A phenylalanine on the face of a β-sheet, with a histidine nearby, marked the site studied on the chromophore lyase CpcS/CpeS from Limnothrix. The binder was a helical minibinder of 78 residues. All structures and binding outcomes described here were computational predictions, and none was measured.

Target sequence: MSTIAEFLEKCVGKWFSQRTGHNLTDRKSVLGKGDLWMETLTADAPEAIALCQKYGADPQAIAAGLKMRWEAITASPNKELGSSVLLALAPDPSGAGPLLATPGSNGQPQPGRYSFGSDGALWITLPVEGGWIEERIWFASDNLRFRSSTTTRSGGPTFASFCSEIRMGVTPPKA

Starting binder sequence: NREAFERIISLGREFEKKIKDPDYRLAFRSQLDYLEELYEEFGDFEISKPEYLSFFSFMGNEESKKVVEAAKKIIEEQ

Predicted starting complex, target first:
Amino acid sequence: MSTIAEFLEKCVGKWFSQRTGHNLTDRKSVLGKGDLWMETLTADAPEAIALCQKYGADPQAIAAGLKMRWEAITASPNKELGSSVLLALAPDPSGAGPLLATPGSNGQPQPGRYSFGSDGALWITLPVEGGWIEERIWFASDNLRFRSSTTTRSGGPTFASFCSEIRMGVTPPKA
Amino acid sequence: NREAFERIISLGREFEKKIKDPDYRLAFRSQLDYLEELYEEFGDFEISKPEYLSFFSFMGNEESKKVVEAAKKIIEEQ
Repeated sequence: MSTIAEFLEKCVGKWFSQRTGHNLTDRKSVLGKGDLWMETLTADAPEAIALCQKYGADPQAIAAGLKMRWEAITASPNKELGSSVLLALAPDPSGAGPLLATPGSNGQPQPGRYSFGSDGALWITLPVEGGWIEERIWFASDNLRFRSSTTTRSGGPTFASFCSEIRMGVTPPKA
Repeated sequence: NREAFERIISLGREFEKKIKDPDYRLAFRSQLDYLEELYEEFGDFEISKPEYLSFFSFMGNEESKKVVEAAKKIIEEQ
């Protein structure tokens, strides 16, 4: 069983990400790809302290942090850039605990949660406007990561996505 | 519709067998497995031509270009 700190350390690196996303309301699919950079974030980092302040959380409760930056290529001709911070707070004896994420534009943020399945996958739940996101993250190898996500709102699931992510620096297969 | 979907999956499975890197192959296989699971649970989804081509351009080699062209033809037949 990995700790949250050990799991997030495995996330560190530059990743080539391919995503299939599906709007379950209008039954349309979006496929995309892009680069994702992940690095650990210490509890004394300015971004970590700022996020704790937003949630009213004690920075001394931080067990592990992750800073993410991405450059996404969608069907649109414009590249999409973004960044986000995740802070896992102190785990309980089961290894689960609160999760703080860069909030959206509205309201007072509510923390999410993280936990581990019996297979070692990381499960996260993040509140969003009108619902929540549930995401499962696991490694098939040191260089291959998967993420499966579902957004649920009052009428049921509204979006589903799957990401396969390969650590950069590995030569692509030749024809 | 279901027939076109099954043809696209079959095309993808043939391409999967040609991927030599085991991590890339499993990544591609897992994407195909997910699409089949999603289809079985929720039925047909509208996939535009640009999004479909992006899926098959995963590795950017000559073989993937052939797969993209074959997939484009299947979609256009719908």

In the starting model, binder helix 2 lay across that phenylalanine, target F162, and reached the histidine, target H22. The following loop paired with the backbone of target R27 and S29, and helix 3 lay by target L31 and A75. Each trial mutated the parent sequence, meaning the best design up to that point, and was compared with it.

Trial 1 made L38M in helix 2, where the leucine rested on target H22. Predicted affinity increased, and the mutation was kept. The methionine held on to H22 and also reached target A160, while binder Y34 gained contact with target T20. A longer, flexible side chain probably fitted this part of the sheet better.

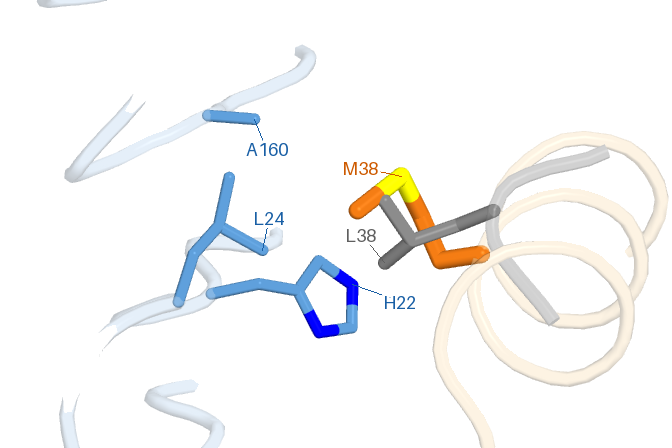
L38M beside target H22, L24 and A160, with the old side chain gray, the new one orange and target residues blue. Here and below, any dashes link polar atoms that lie close in one sampled model; a bond that most other predictions lack is treated as absent in the text.

Trial 2 tested Y34L, one helical turn away. The tyrosine lay against target T20, H22, S161 and F162 and hydrogen-bonded to the S161 backbone. Predicted affinity decreased sharply. Leucine retained only T20 and F162, suggesting that the ring's reach, its hydroxyl or both were important.

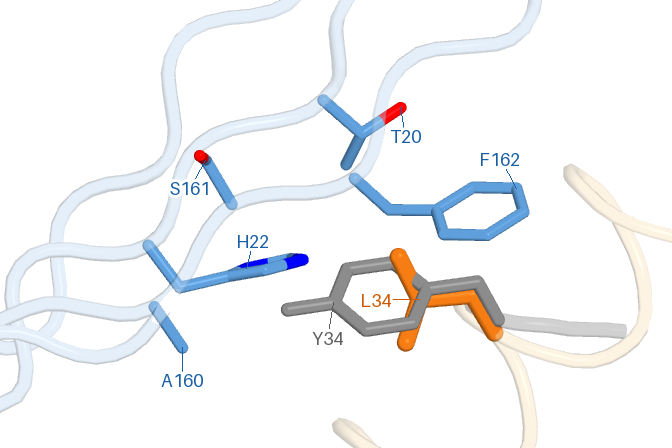
Y34L with target T20, H22, A160, S161 and F162.

Trial 3 combined D21V+Y24L+D44R+N61M. Binder D21 grazed target T171 and P173, Y24 met target I166 and P172, D44 made a backbone hydrogen bond to target R27, and N61 touched target A175. The result was a large decrease in predicted affinity. V21 touched target P172 and binder L24 kept the tyrosine's partners, but R44 lost the hydrogen bond and M61 had no stable contact. Placing an arginine near target R27 may have caused repulsion, though that mutation was not tested alone.

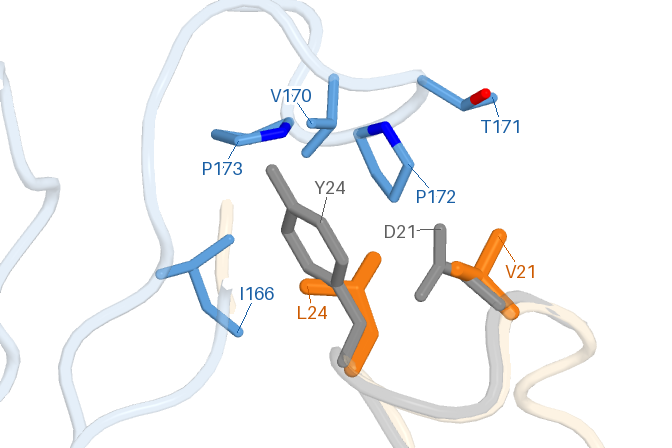
Y24L and D21V with target I166, V170, T171, P172 and P173.

Trial 4 introduced L26Y+Q31L+F42D+F45Y. Binder Q31 hydrogen-bonded to target T20, S164 and the Q18 backbone, and L26 covered target L144 and F146. Binder F42 and F45 both met target L24 and R27, with F45 extending to target H22 and K28. Predicted affinity fell steeply, and the binder could not be placed reliably. Leucine cannot supply glutamine's side-chain hydrogen bonds, a plausible cause, although any of the mutations could have contributed.

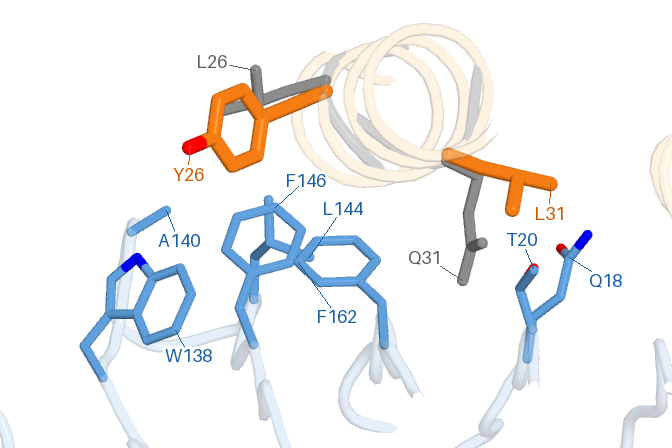
Q31L and L26Y, laid onto the parent's pose, with target Q18, T20, L144, F146 and F162.

In trial 5, L26F+A27P+Q31H+F45V revisited binder L26, Q31 and F45 and added A27, which sat lightly against target L144, F146, S164 and I166. Predicted affinity decreased greatly. No dependable binding arrangement emerged, so the new contacts were unknown. Proline may have distorted helix 2, and histidine may have been a poor match for the glutamine's polar partners.

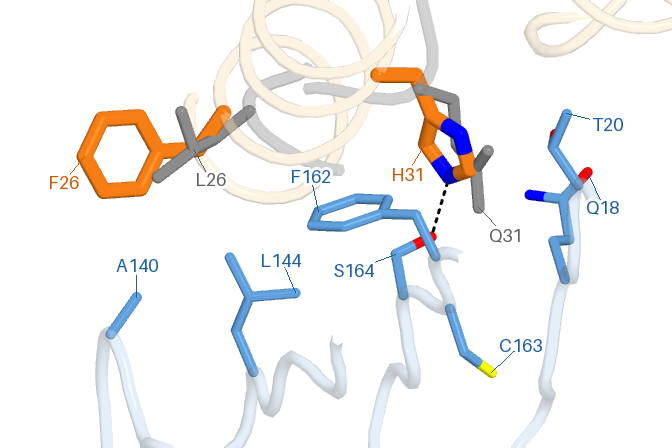
Q31H and L26F with target Q18, T20, L144, F162 and S164.

Trial 6 made A27M+F45L+E51R+F58V. Besides the small A27 and the broadly contacting F45, it replaced E51, which brushed target S29, V30 and L31, and F58, which lay on target F16 and Q18. A large drop in predicted affinity followed. M27 pressed against target F16, L144, S164 and I166, R51 met target L31 and A75, and V58 kept its partners, while L45 lost target L24 and K28. Crowding at position 27 and thinner packing at 45 were both possible causes.

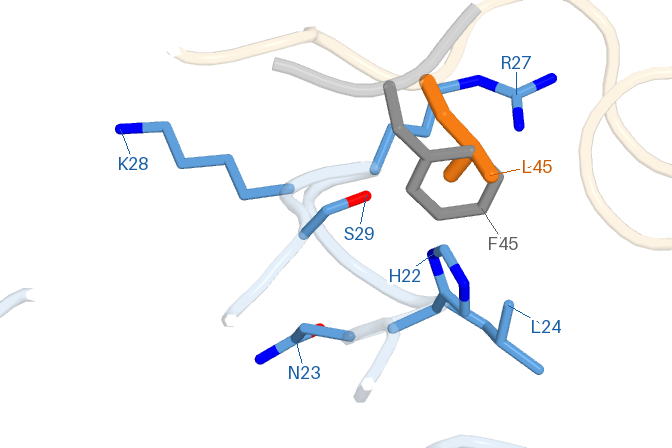
F45L with target H22, N23, L24, R27, K28 and S29.

Trial 7 tested A27L alone, at the alanine that skimmed target L144, F146, S164 and I166. Predicted affinity decreased sharply. The leucine engaged target Q18, L144, S164, E165 and I166, and new hydrogen bonds appeared nearby, yet binder Q31 lost its packing against target F162, as did binder F58 against target Q18. The extra bulk probably disturbed how the helix sat on the sheet, a cost that added contacts did not repay.

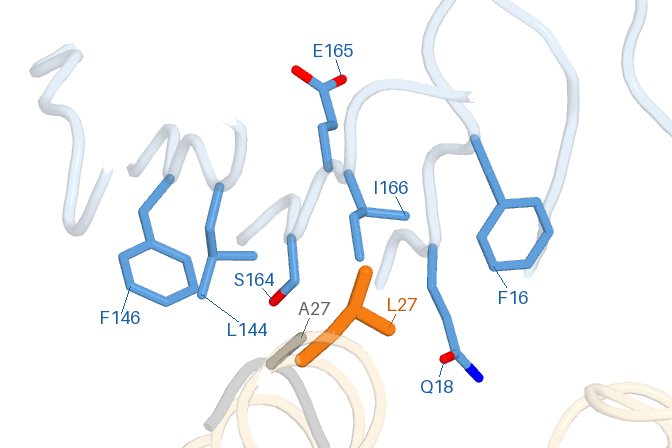
A27L with target F16, Q18, L144, F146, S164, E165 and I166.

Trial 8 made F45N, replacing the loop residue whose ring spanned target H22, L24, R27 and K28. Predicted affinity went down. The asparagine made only glancing contact with R27. A small polar group apparently could not replace a ring covering the histidine, the leucine and the aliphatic parts of the basic residues.

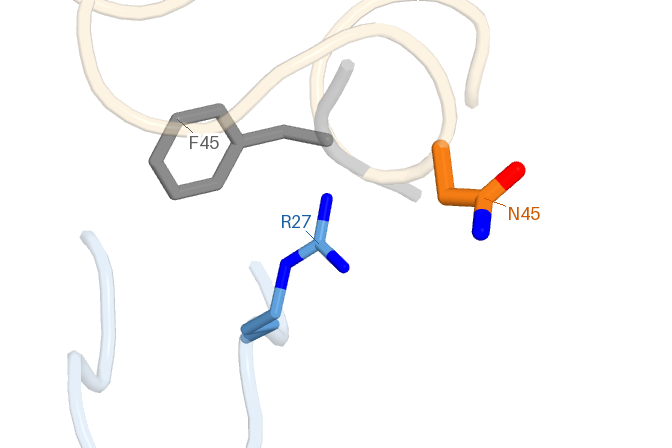
F45N beside target R27, with the parent binder laid onto the new pose.

Trial 9 combined E6K+E51G+S54Y+E69K. Binder E6 and E69 had no stable target contact, while in helix 3, E51 brushed target S29, V30 and L31 and S54 grazed target K33. Predicted affinity increased, and all four mutations joined L38M in the parent sequence. Y54 lay against target I73, T74 and A75 and hydrogen-bonded to the T74 backbone, whereas G51 made only faint contact. Elsewhere, binder I47 reached target L31, and hydrogen bonds formed from binder Q31 to the target F162 backbone and from the binder F55 backbone to target Q18. The tyrosine's new foothold was a likely contributor, but it was not isolated.

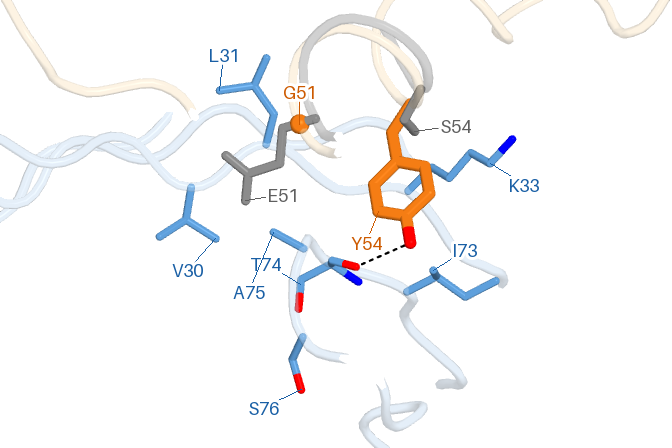
S54Y and E51G with target V30, L31, K33, I73, T74 and A75.

Trial 10 placed Y24F+L26F+A27G+Y34R along helix 2. Binder Y24 and A27 touched target I166, L26 touched target L144, and Y34 bridged target T20, H22, S161 and F162. Predicted affinity dropped far below the parent's, and the model gave no trustworthy placement. Losing Y34 had already been costly on its own, and glycine may also have loosened the helix.

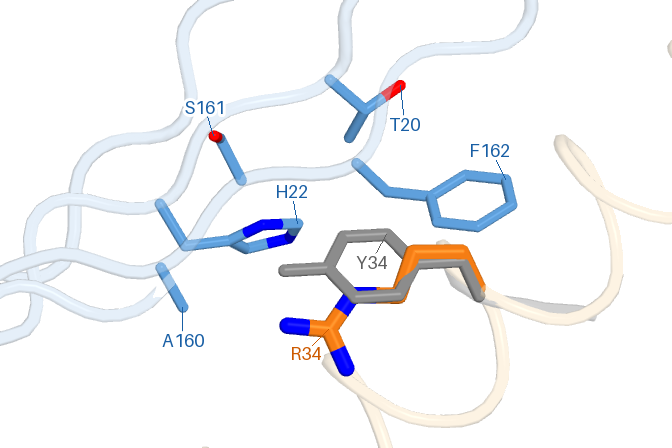
Y34R, laid onto the parent's pose, with target T20, H22, A160, S161 and F162.

Trial 11 introduced D23E+S30I+D44S+G51K. Binder D23 hydrogen-bonded to target S141, S30 sat on target F146 and F162, the D44 backbone bonded to target R27, and G51 skimmed target L31 and A75. Predicted affinity decreased steeply. The complex was too uncertain for contacts to explain why, although a branched isoleucine may have been too large for the serine's place against the aromatic rings.

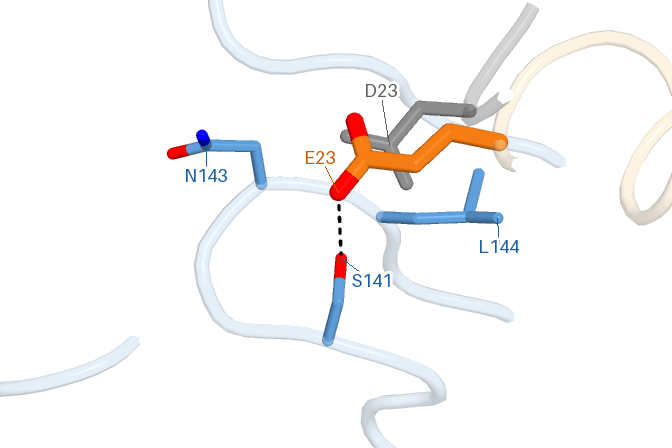
D23E with target S141, N143 and L144.

Trial 12 made A27V+I47L+Y54F+F58Y. In the parent, A27 met target I166, I47 met target S29 and L31, Y54 held target I73 through A75, and F58 covered target F16 and Q18. The loss of predicted affinity was large. V27 added target S164, but L47 lost target L31 and Y58 lost target F16. F54 lay nearer target L31, G32 and K33, without the bond to T74, and binder D23 let go of target S141 and L144. These conservative changes seemed to weaken several patches at once, so none could be singled out.

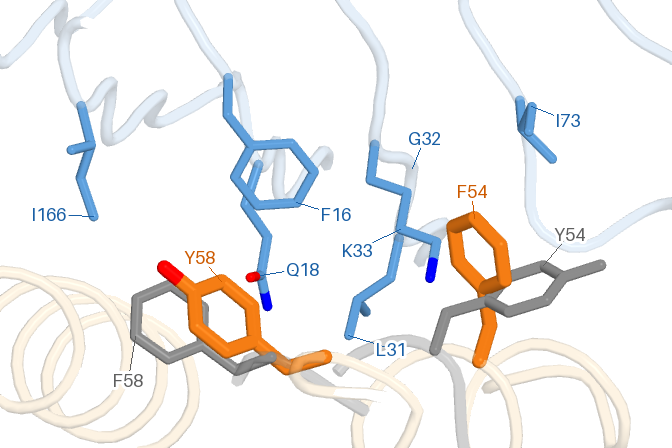
Y54F and F58Y with target F16, Q18, L31, G32, K33 and I73.

Trial 13 tested A27S, at the alanine resting on target I166. Predicted affinity was essentially unchanged, and the parent sequence kept alanine. Serine preserved that contact and added a hydrogen bond to target S164, perhaps just offsetting the cost of burying a hydroxyl. Taken with A27L, this suggested that small size mattered more here than polarity.

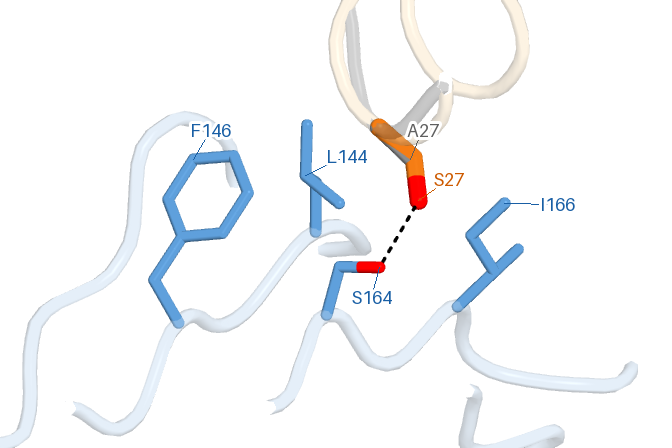
A27S with target L144, F146, S164 and I166.

Trial 14 combined D23M+Y34F+G51I+F55M. Binder D23 and Y34 hydrogen-bonded to target S141 and S161 respectively, G51 lay lightly by target L31 and A75, and F55 engaged target Q18 and L31. Predicted affinity decreased greatly, and the binder shifted on the sheet. M23 and F34 still packed against the target but lacked those hydrogen bonds, I51 reached target T20, H22, S29 and L31, and M55 had no lasting contact. Binder D44 gained a salt bridge to target R27, while binder Q31 lost target Q18. Removing polar anchors and adding bulk at 51 may together have moved the binder out of register.

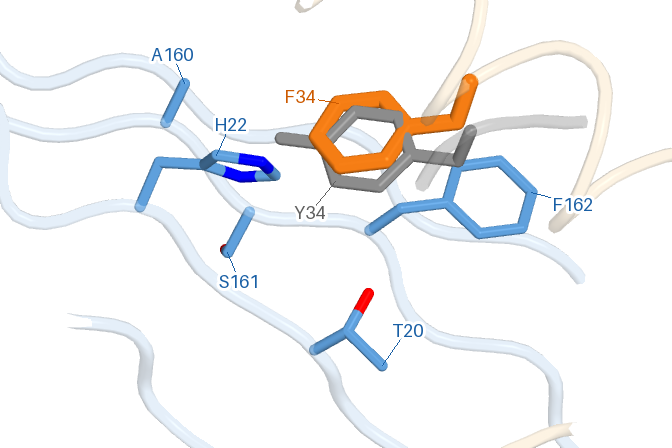
Y34F with target T20, H22, A160, S161 and F162.

Trial 15 introduced E41K+D44P+P50E+F55L. Binder E41 had no stable contact, the D44 backbone bonded to target R27, P50 touched target A75, and F55 engaged target Q18 and L31. Predicted affinity increased, and the whole set was carried forward. K41 stayed clear of the target, P44 only grazed R27, E50 kept A75, and L55 retained just the backbone bond to Q18. Binder L26 gained target F146, and Y54 gained target K33 and a backbone bond to target Q18, while binder Q31, F45 and I47 gave up some contact. This mixed exchange did not clearly explain the gain, though proline may have helped preorganize the loop.

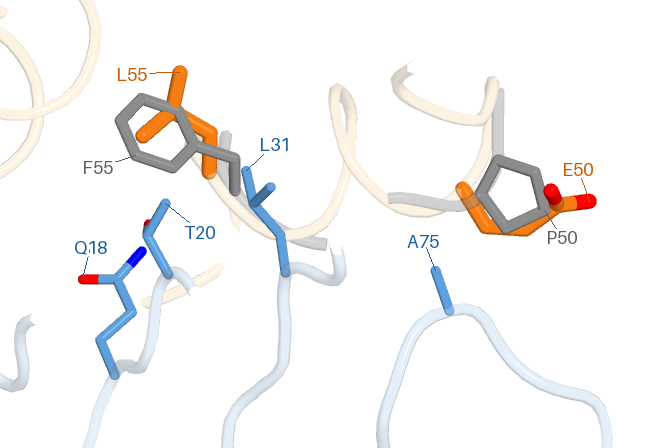
F55L and P50E with target Q18, T20, L31 and A75.

Trial 16 made L26I+F42S+F45M+E46K. Binder L26 covered target L144 and F146, F42 and F45 shared target L24, and E46 paired with the backbone of target R27 and S29. Predicted affinity decreased. K46 preserved the pairing and the loop gained backbone bonds to target R27, but I26 lost target F146, and neither S42 nor M45 reached target L24. The lost hydrophobic packing probably outweighed the new bonds.

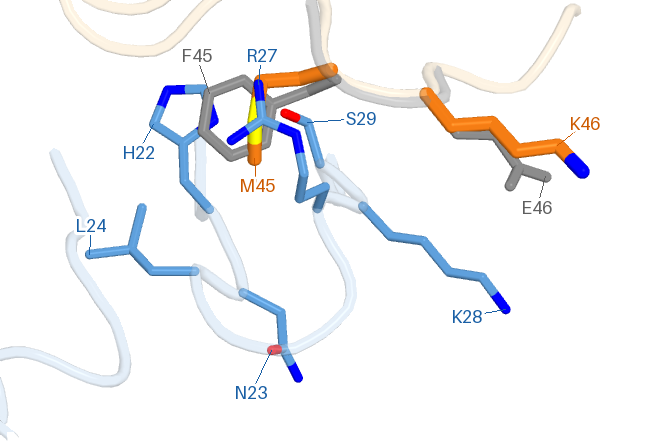
F45M and E46K with target H22, N23, L24, R27, K28 and S29.

The best design overall came from trial 15 and carried E6K+L38M+E41K+D44P+P50E+E51G+S54Y+F55L+E69K. Its predicted affinity was far higher than that of the starting design, and its interface was modelled with confidence.

Final binder sequence: NREAFKRIISLGREFEKKIKDPDYRLAFRSQLDYLEEMYEKFGPFEISKEGYLYLFSFMGNEESKKVVKAAKKIIEEQ

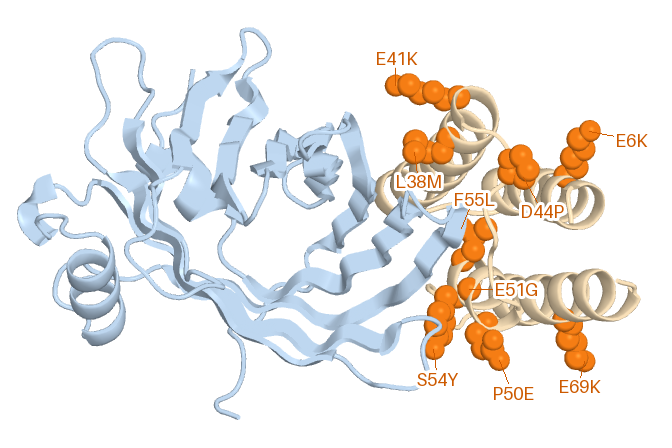
The whole final complex, with the target pale blue, the binder pale orange and the side chains that differ from the start as orange spheres.

The predictions favored a binder whose helix 2 sat close against the target sheet. Single mutations gave the firmest guidance: tyrosine over leucine at 34, spanning target H22 and F162; methionine over leucine at 38; a small alanine or serine at 27; and phenylalanine over asparagine at 45. Contacts and combined mutations also supported polar D23 and Q31 for hydrogen bonding, a small S30, and hydrophobic L26, F42 and F58. Position 46 paired with the target through its backbone, whether glutamate or lysine. Tyrosine at 54 extended the interface to target I73, T74 and A75, although it, like G51, P44 and L55, was favored only as part of a set.

The predictions argued against bulk at 27, loss of the ring at 34 or 45 and, less directly, removal of the hydrogen-bonding groups at 23, 31, 34 and 54. Proline or glycine at 27, within helix 2, appeared only in variants with much lower predicted affinity, and extra contacts were not favored when they displaced the packing already in place.